# Side-chain changes in a minibinder for a Prevotellaceae protein-tyrosine-phosphatase

Target, a protein-tyrosine-phosphatase from Prevotellaceae (possibly a single domain of it): MFNQKKPSGSTCSLPDGIDYHCHILPGVDDGFQDPEKSLEQLRIYEASGIREVWFTPHIMEDVPNEPEELRRVFEDFKEKYLLDFAQRHPGSQVSGAEGAKPSSATDEEPLQLHLAAENMLDALFERRLKAGNLLPLAEKYLLVETSIFAPPMNFRGLLERIKNKGYTPILAHPERYLYMKKEDYEALKAQGILFQRNLYSLHGQYGERVQKRCRQLLKWQMYDFVGTDLHRLTSAGLNTEG

Starting minibinder, 66 residues: MEELFRELRELRKQLKSEEFKDFIDFLLERGEAMAKAAKETGDYGDVEAFVRRELRAFRKYKRKNE

Folding the sequences together gives this model.
């Protein structure tokens, strides 16, 4: 049976069909563990109109992933995904001559998969920044997070060091940090820091306080990216109903 | 998972700082919301990992600020 069109009356919840933040890469952090569940999630992404996915596994003192090791895991998983895709789409090829070039609206292309990291702003990160041992997003950005209780010591100074290394920090899920006041968010934006919204914050998945703060940051027009921050298999909330 | 939330509530009762109690309330609010979302799959692993990770971070913060 040929797939003719996306389901009528639904719109992808991720702007431009890109997920900038997820923990789908299997077996490397507190996210997905089973590669088959990760593949299932990517199939759900395909059906939801998502086209591009940034895997952003944790790098922190408690989960001290090495960039080189993450790259090997990523390439192995990407190969597995591309084989799974090819098996589901005979005649559509990512490497074969006959299907190497989809030419019709009914042909599907595999998701574009990328690897970066979600960096806790901790002592490990400071060492990795100094050494230049990082996984930047789009060769330009570093996705970072802090404890929900308090910022790291010299938070603004550490962000400036990231900028001095030639990267633009993206602060993950700023709606989560209830220690911040509006003035704190304003100072970060004035410093050139970019903000990534978690998709599900507006649905109350992380509680009412996070939801309220997310609405405030949207009202103030402070967000730059959206990501799912997905740790477990779900189909919920990836499309809006008409 | 209910045992972990019960442990958080017991910890809350033992705390004297209103700021620390509020952090526990925030962890509970968020953990319970995440657990509701996880009910469909029956896989609470991410909720448990979240709560334990944040609780470790809180204990570290508390020690530095005592």

The site consisted mostly of target loops, which the binder faced with its second and third helices. The target offered nonpolar surface at Ile148, Phe149, Leu178, Tyr206 and Val210, along with charged groups at Asp30, Asp62, Arg176, Arg209 and Arg232.

All structures and binding effects were computed from modelled interfaces, and none was measured. Each candidate was compared with the reference, the best design up to that point, which was initially the starting sequence.

## Tyrosine in place of Glu29

Glu29, in the binder's second helix, lay against target Gly207, hydrogen-bonded to the backbone of Glu208 and Arg209, and formed a salt bridge with Arg209. According to the prediction, tyrosine here made the binder far worse at holding the target.

The candidate could not be placed reliably. A bulky, neutral ring probably could not replace a carboxylate that both accepted backbone hydrogen bonds and paired with a positive charge.

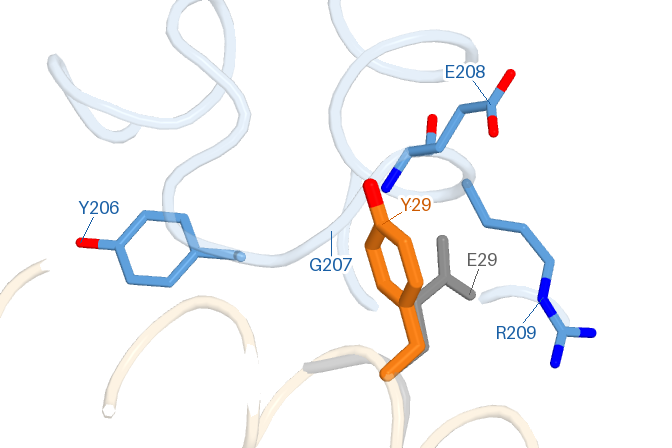
Tyrosine (orange) in place of binder Glu29 (gray), overlaid on the reference pose, with target Tyr206, Gly207, Glu208 and Arg209 in blue. Dashes in these pictures mark polar contacts in a single prediction; the text counts only contacts that most of the models share.

## Histidine in place of Arg53

Arg53, in the binder's third helix, formed a salt bridge with target Asp30 while sitting near the like charge of target Arg176. By the model's reckoning, the histidine variant was a much weaker binder than the reference.

No dependable bound arrangement emerged. Histidine is shorter and mostly uncharged, so losing the salt bridge likely outweighed any relief from repulsion.

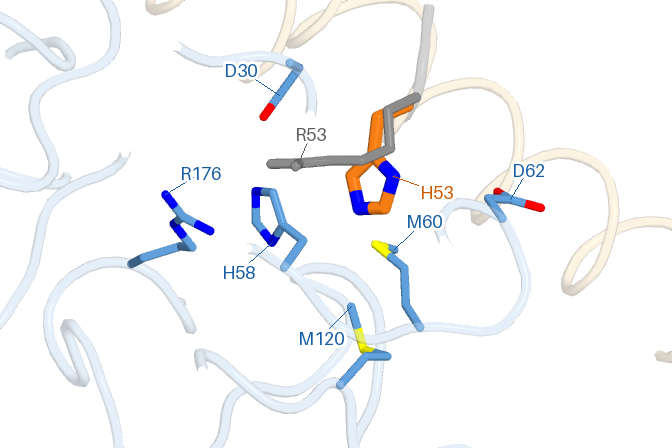
Histidine in place of binder Arg53, overlaid on the reference pose, with target Asp30, His58, Met60, Asp62 and Arg176.

## Methionine in place of Asp46

Asp46, in the binder's third helix, rested against target His231 and Arg232. Predicted affinity with methionine here stood far below that of the reference.

The binder's position became uncertain. A small acid plausibly suited the neighbourhood of an arginine better than a long, nonpolar chain did.

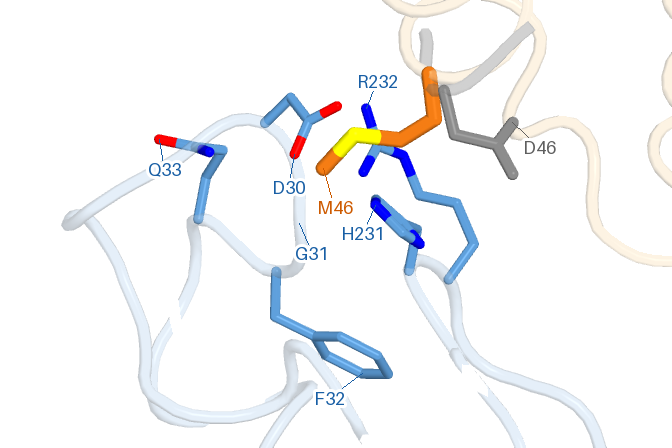
Methionine in place of binder Asp46, overlaid on the reference pose, with target Asp30, Phe32, His231 and Arg232.

## Glycine in place of Ala33

Ala33, in the binder's second helix, touched target Tyr206. Glycine was predicted to make the binder worse at holding the target.

The modelled complex was too uncertain to show new contacts. Removing the methyl group may have cost both a snug contact and some helix stability.

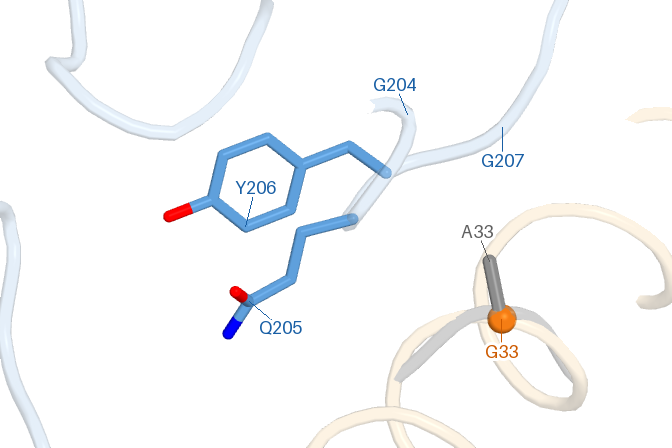
Glycine in place of binder Ala33, overlaid on the reference pose, with target Gly204, Gln205, Tyr206 and Gly207.

## Threonine in place of Asp46

This candidate put threonine where binder Asp46 met target His231 and Arg232. The model rated it a weaker binder than the reference.

Its placement was unreliable, although the penalty was smaller than with methionine. Threonine is close to aspartate in size but neutral, which suggested that compactness alone was insufficient.

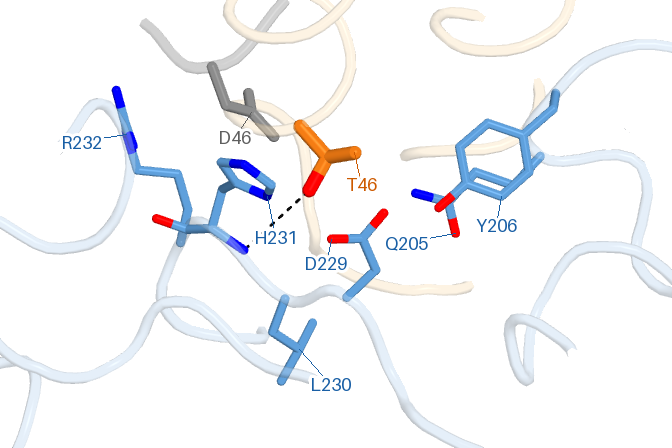
Threonine in place of binder Asp46, with target Gln205, Tyr206, His231 and Arg232.

## Methionine in place of Phe23

Phe23, in the binder's second helix, leaned on target Phe149. Computed affinity after the change to methionine stood far above that of the reference, and this candidate became the new reference.

Met23 kept the contact with target Phe149, while binder Tyr61 lost its own. Binder Phe50 now met target Ile148, and binder Glu54 gained hydrogen bonds to target Ser147 and the Ile148 backbone. Flexible methionine may have let the third helix settle against this loop more closely than a rigid ring allowed.

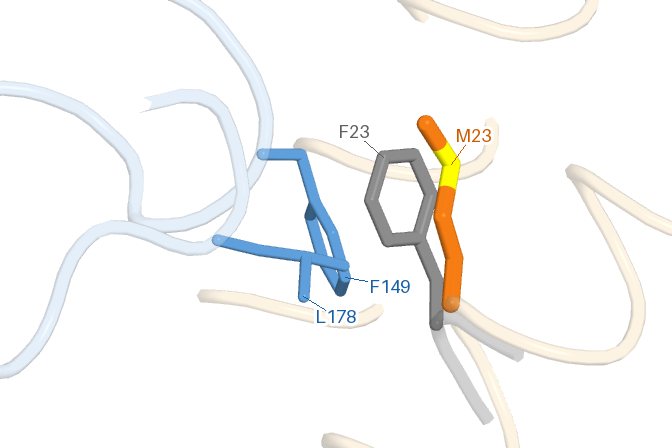
Methionine in place of binder Phe23, with target Phe149 and Leu178.

## Leucine in place of Asp46

With Met23 carried forward, leucine replaced binder Asp46, the neighbour of target His231 and Arg232. According to the prediction, this made the binder far worse at holding the target.

The binder adopted a different pose, with Leu46 against target Asp62. Methionine, threonine and leucine all removed the negative charge and all lost ground, pointing to a preference for an acid beside target Arg232.

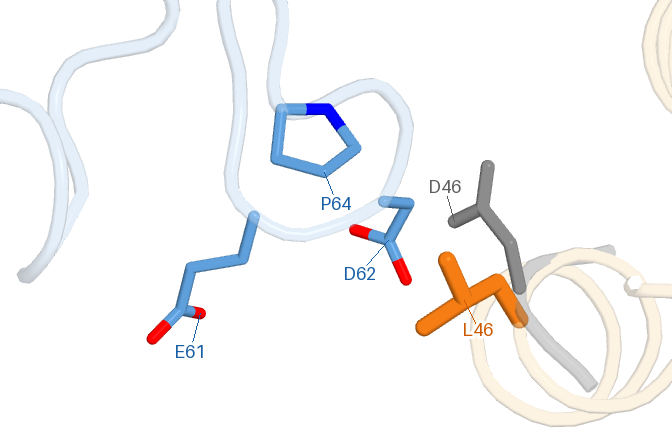
Leucine in place of binder Asp46, with the reference binder overlaid on the candidate's pose, beside target Glu61, Asp62 and Pro64.

## Valine in place of Tyr61

Tyr61, late in the binder's third helix, contacted target Ala150 in the reference. By the model's reckoning, the valine variant was a stronger binder, and the change was kept.

Val61 only grazed target Phe149 and Ala150. The contacts did not explain the gain, though a large ring appeared unnecessary here.

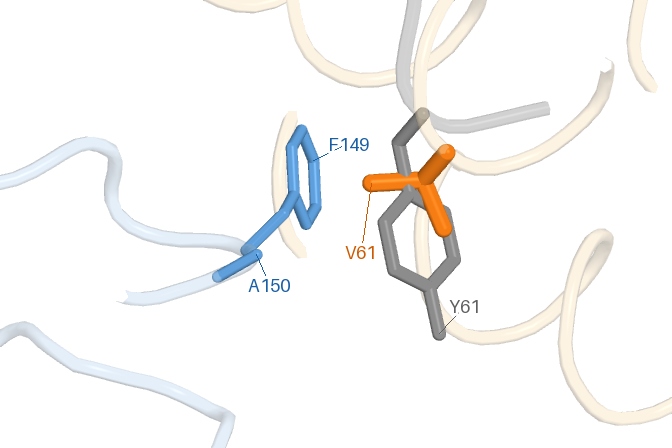
Valine in place of binder Tyr61, with target Phe149 and Ala150.

## Lysine in place of Arg56

Arg56, in the binder's third helix, formed a salt bridge with target Asp62. Predicted affinity with lysine stood about level with that of the reference, so arginine stayed.

Lys56 made the same bridge, suggesting that either long, positive side chain could serve.

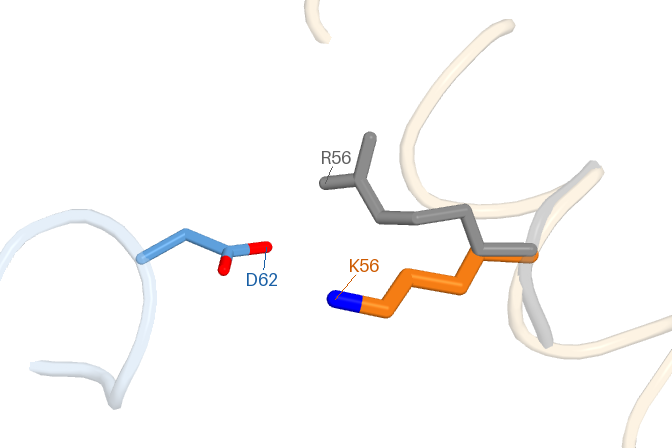
Lysine in place of binder Arg56, with target Asp62.

## Leucine in place of Glu54

Glu54, in the binder's third helix, nestled against target Ser147 and Ile148, hydrogen-bonding to the serine and to the isoleucine's backbone. Leucine was predicted to leave the binder much worse at holding the target.

No trustworthy pose was found. Leucine's side chain cannot form hydrogen bonds, so this loop apparently needed a polar partner despite its nonpolar residues.

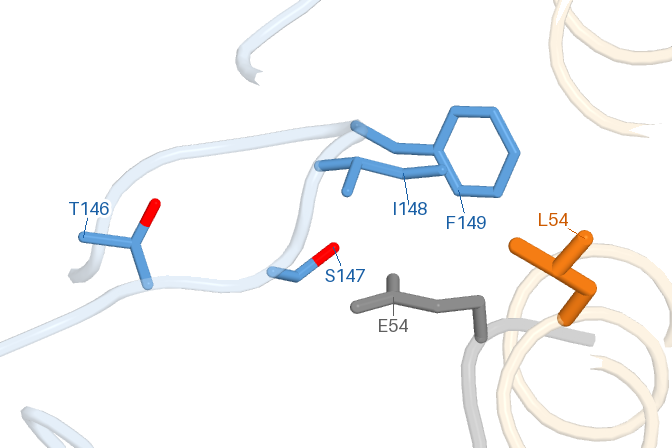
Leucine in place of binder Glu54, overlaid on the reference pose, with target Thr146, Ser147, Ile148 and Phe149.

## Glutamine in place of Ala37

Ala37, in the binder's second helix, sat against target Gln205. The model judged the glutamine variant about as good a binder as the reference, and it was not carried forward.

Gln37 still touched target Gln205, but the backbone hydrogen bond between that residue and binder Met34 disappeared. The longer side chain seemed to fit without net benefit.

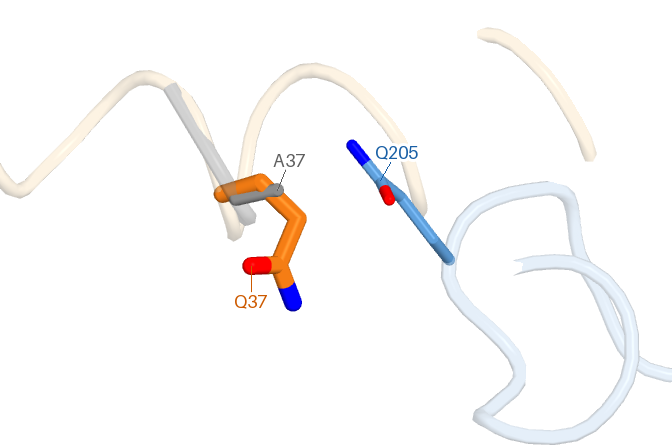
Glutamine in place of binder Ala37, with target Gln205.

## Arginine in place of Glu40

Glu40, near the end of the binder's second helix, only brushed target Thr234. Modelled affinity with arginine stood below that of the reference.

Arg40 found no consistent partner, and binder Glu29 lost its packing against target Arg209. The charge reversal might have been unfavorable near target Arg232, but the contacts did not establish a cause.

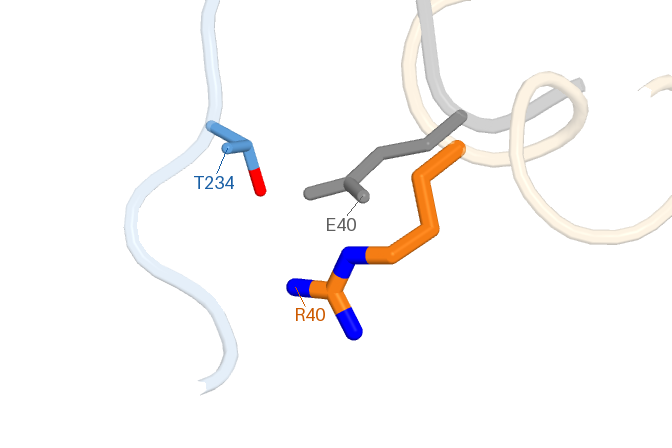
Arginine in place of binder Glu40, with target Thr234.

## Methionine in place of Arg30

Arg30, in the binder's second helix, pressed against target Tyr206 and the similarly charged Arg176. According to the prediction, methionine made the binder better at holding the target, and this candidate became the reference.

Met30 retained both partners and also reached target Ile148 and Val210. Target Arg232 gained a contact with binder Ala38, but lost its salt bridge to binder Asp43 and its packing with Asp43 and Asp46. Methionine likely helped by removing repulsion while covering more nonpolar surface.

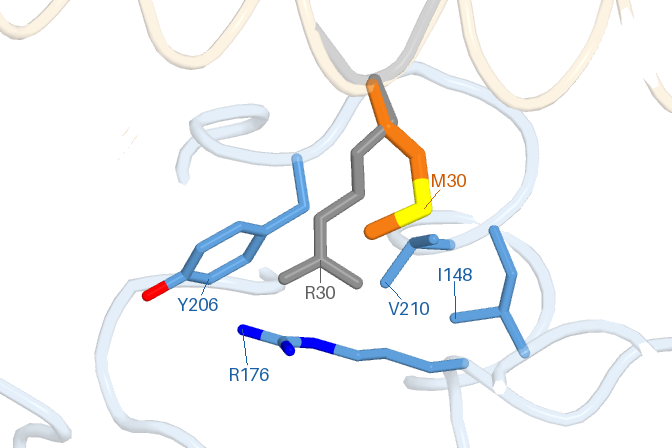
Methionine in place of binder Arg30, with target Ile148, Arg176, Tyr206 and Val210.

## Tryptophan in place of Asp22

Asp22, in the binder's second helix, formed a salt bridge with target Arg209. By the model's reckoning, the tryptophan variant bound about as well as the reference, which was retained.

Trp22 lay against target Leu178 instead. The new nonpolar contact may have roughly offset the lost charge pair.

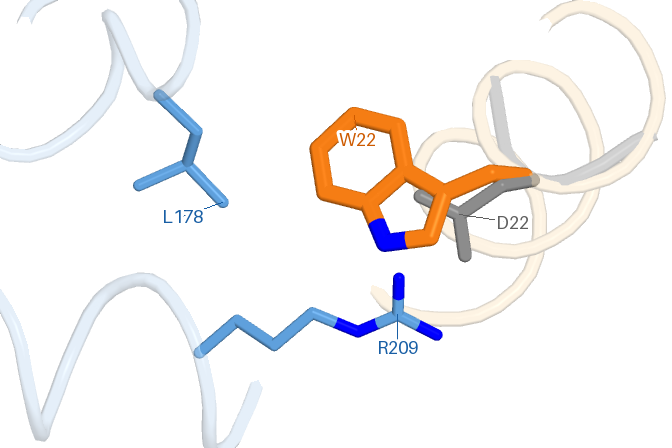
Tryptophan in place of binder Asp22, with target Leu178 and Arg209.

## Tryptophan in place of Phe58

Phe58, in the binder's third helix, rested on target Phe149. Expected affinity with tryptophan stood roughly level with that of the reference, so phenylalanine stayed.

Trp58 met the same target residue, and its larger ring apparently added little.

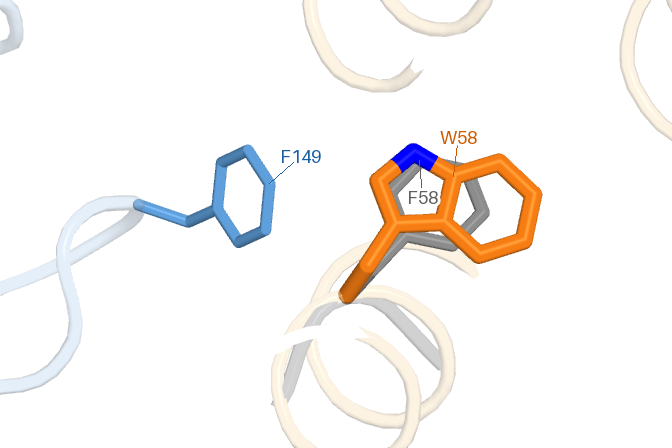
Tryptophan in place of binder Phe58, with target Phe149.

## The design with Met23, Met30 and Val61

The best design carried methionine in place of both Phe23 and Arg30, and valine in place of Tyr61. It was predicted to bind far better than the start, and its interface was modelled with confidence.

Final sequence: MEELFRELRELRKQLKSEEFKDMIDFLLEMGEAMAKAAKETGDYGDVEAFVRRELRAFRKVKRKNE

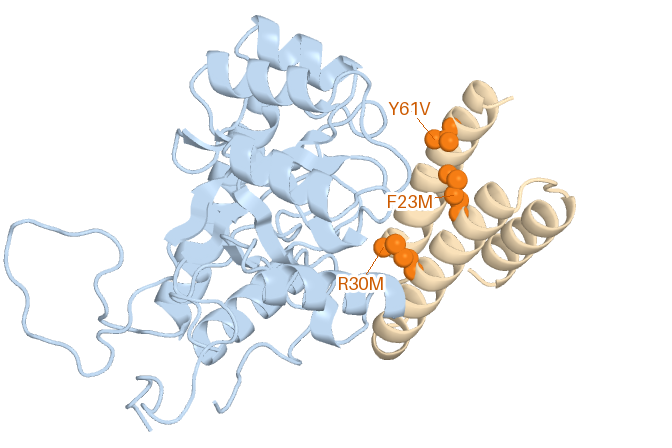
The final complex, with the target in pale blue, the binder in pale orange, and binder Met23, Met30 and Val61 as orange spheres.

## What this target wanted from a binder

The predictions favored polar anchors at binder Glu29, Asp46, Arg53 and Glu54. In the final model, Glu29 engaged target Arg209 and nearby backbone, Asp46 paired with target Arg232, Arg53 paired with target Asp30, and Glu54 hydrogen-bonded to target Ser147 and Ile148. Every replacement tried at these positions weakened predicted binding.

For the nonpolar surface, they favored flexible methionines: binder Met23 against target Phe149, and binder Met30 among target Ile148, Tyr206 and Val210. Binder Phe26 also covered this surface but was never varied. Alanine was preferred to glycine at binder position 33, and valine to tyrosine at 61, while positions 22, 37, 56 and 58 each tolerated the alternative tried.

The predictions argued against neutralizing the anchors, putting arginine at binder position 40, or leaving a positive charge beside target Arg176 without an acidic partner.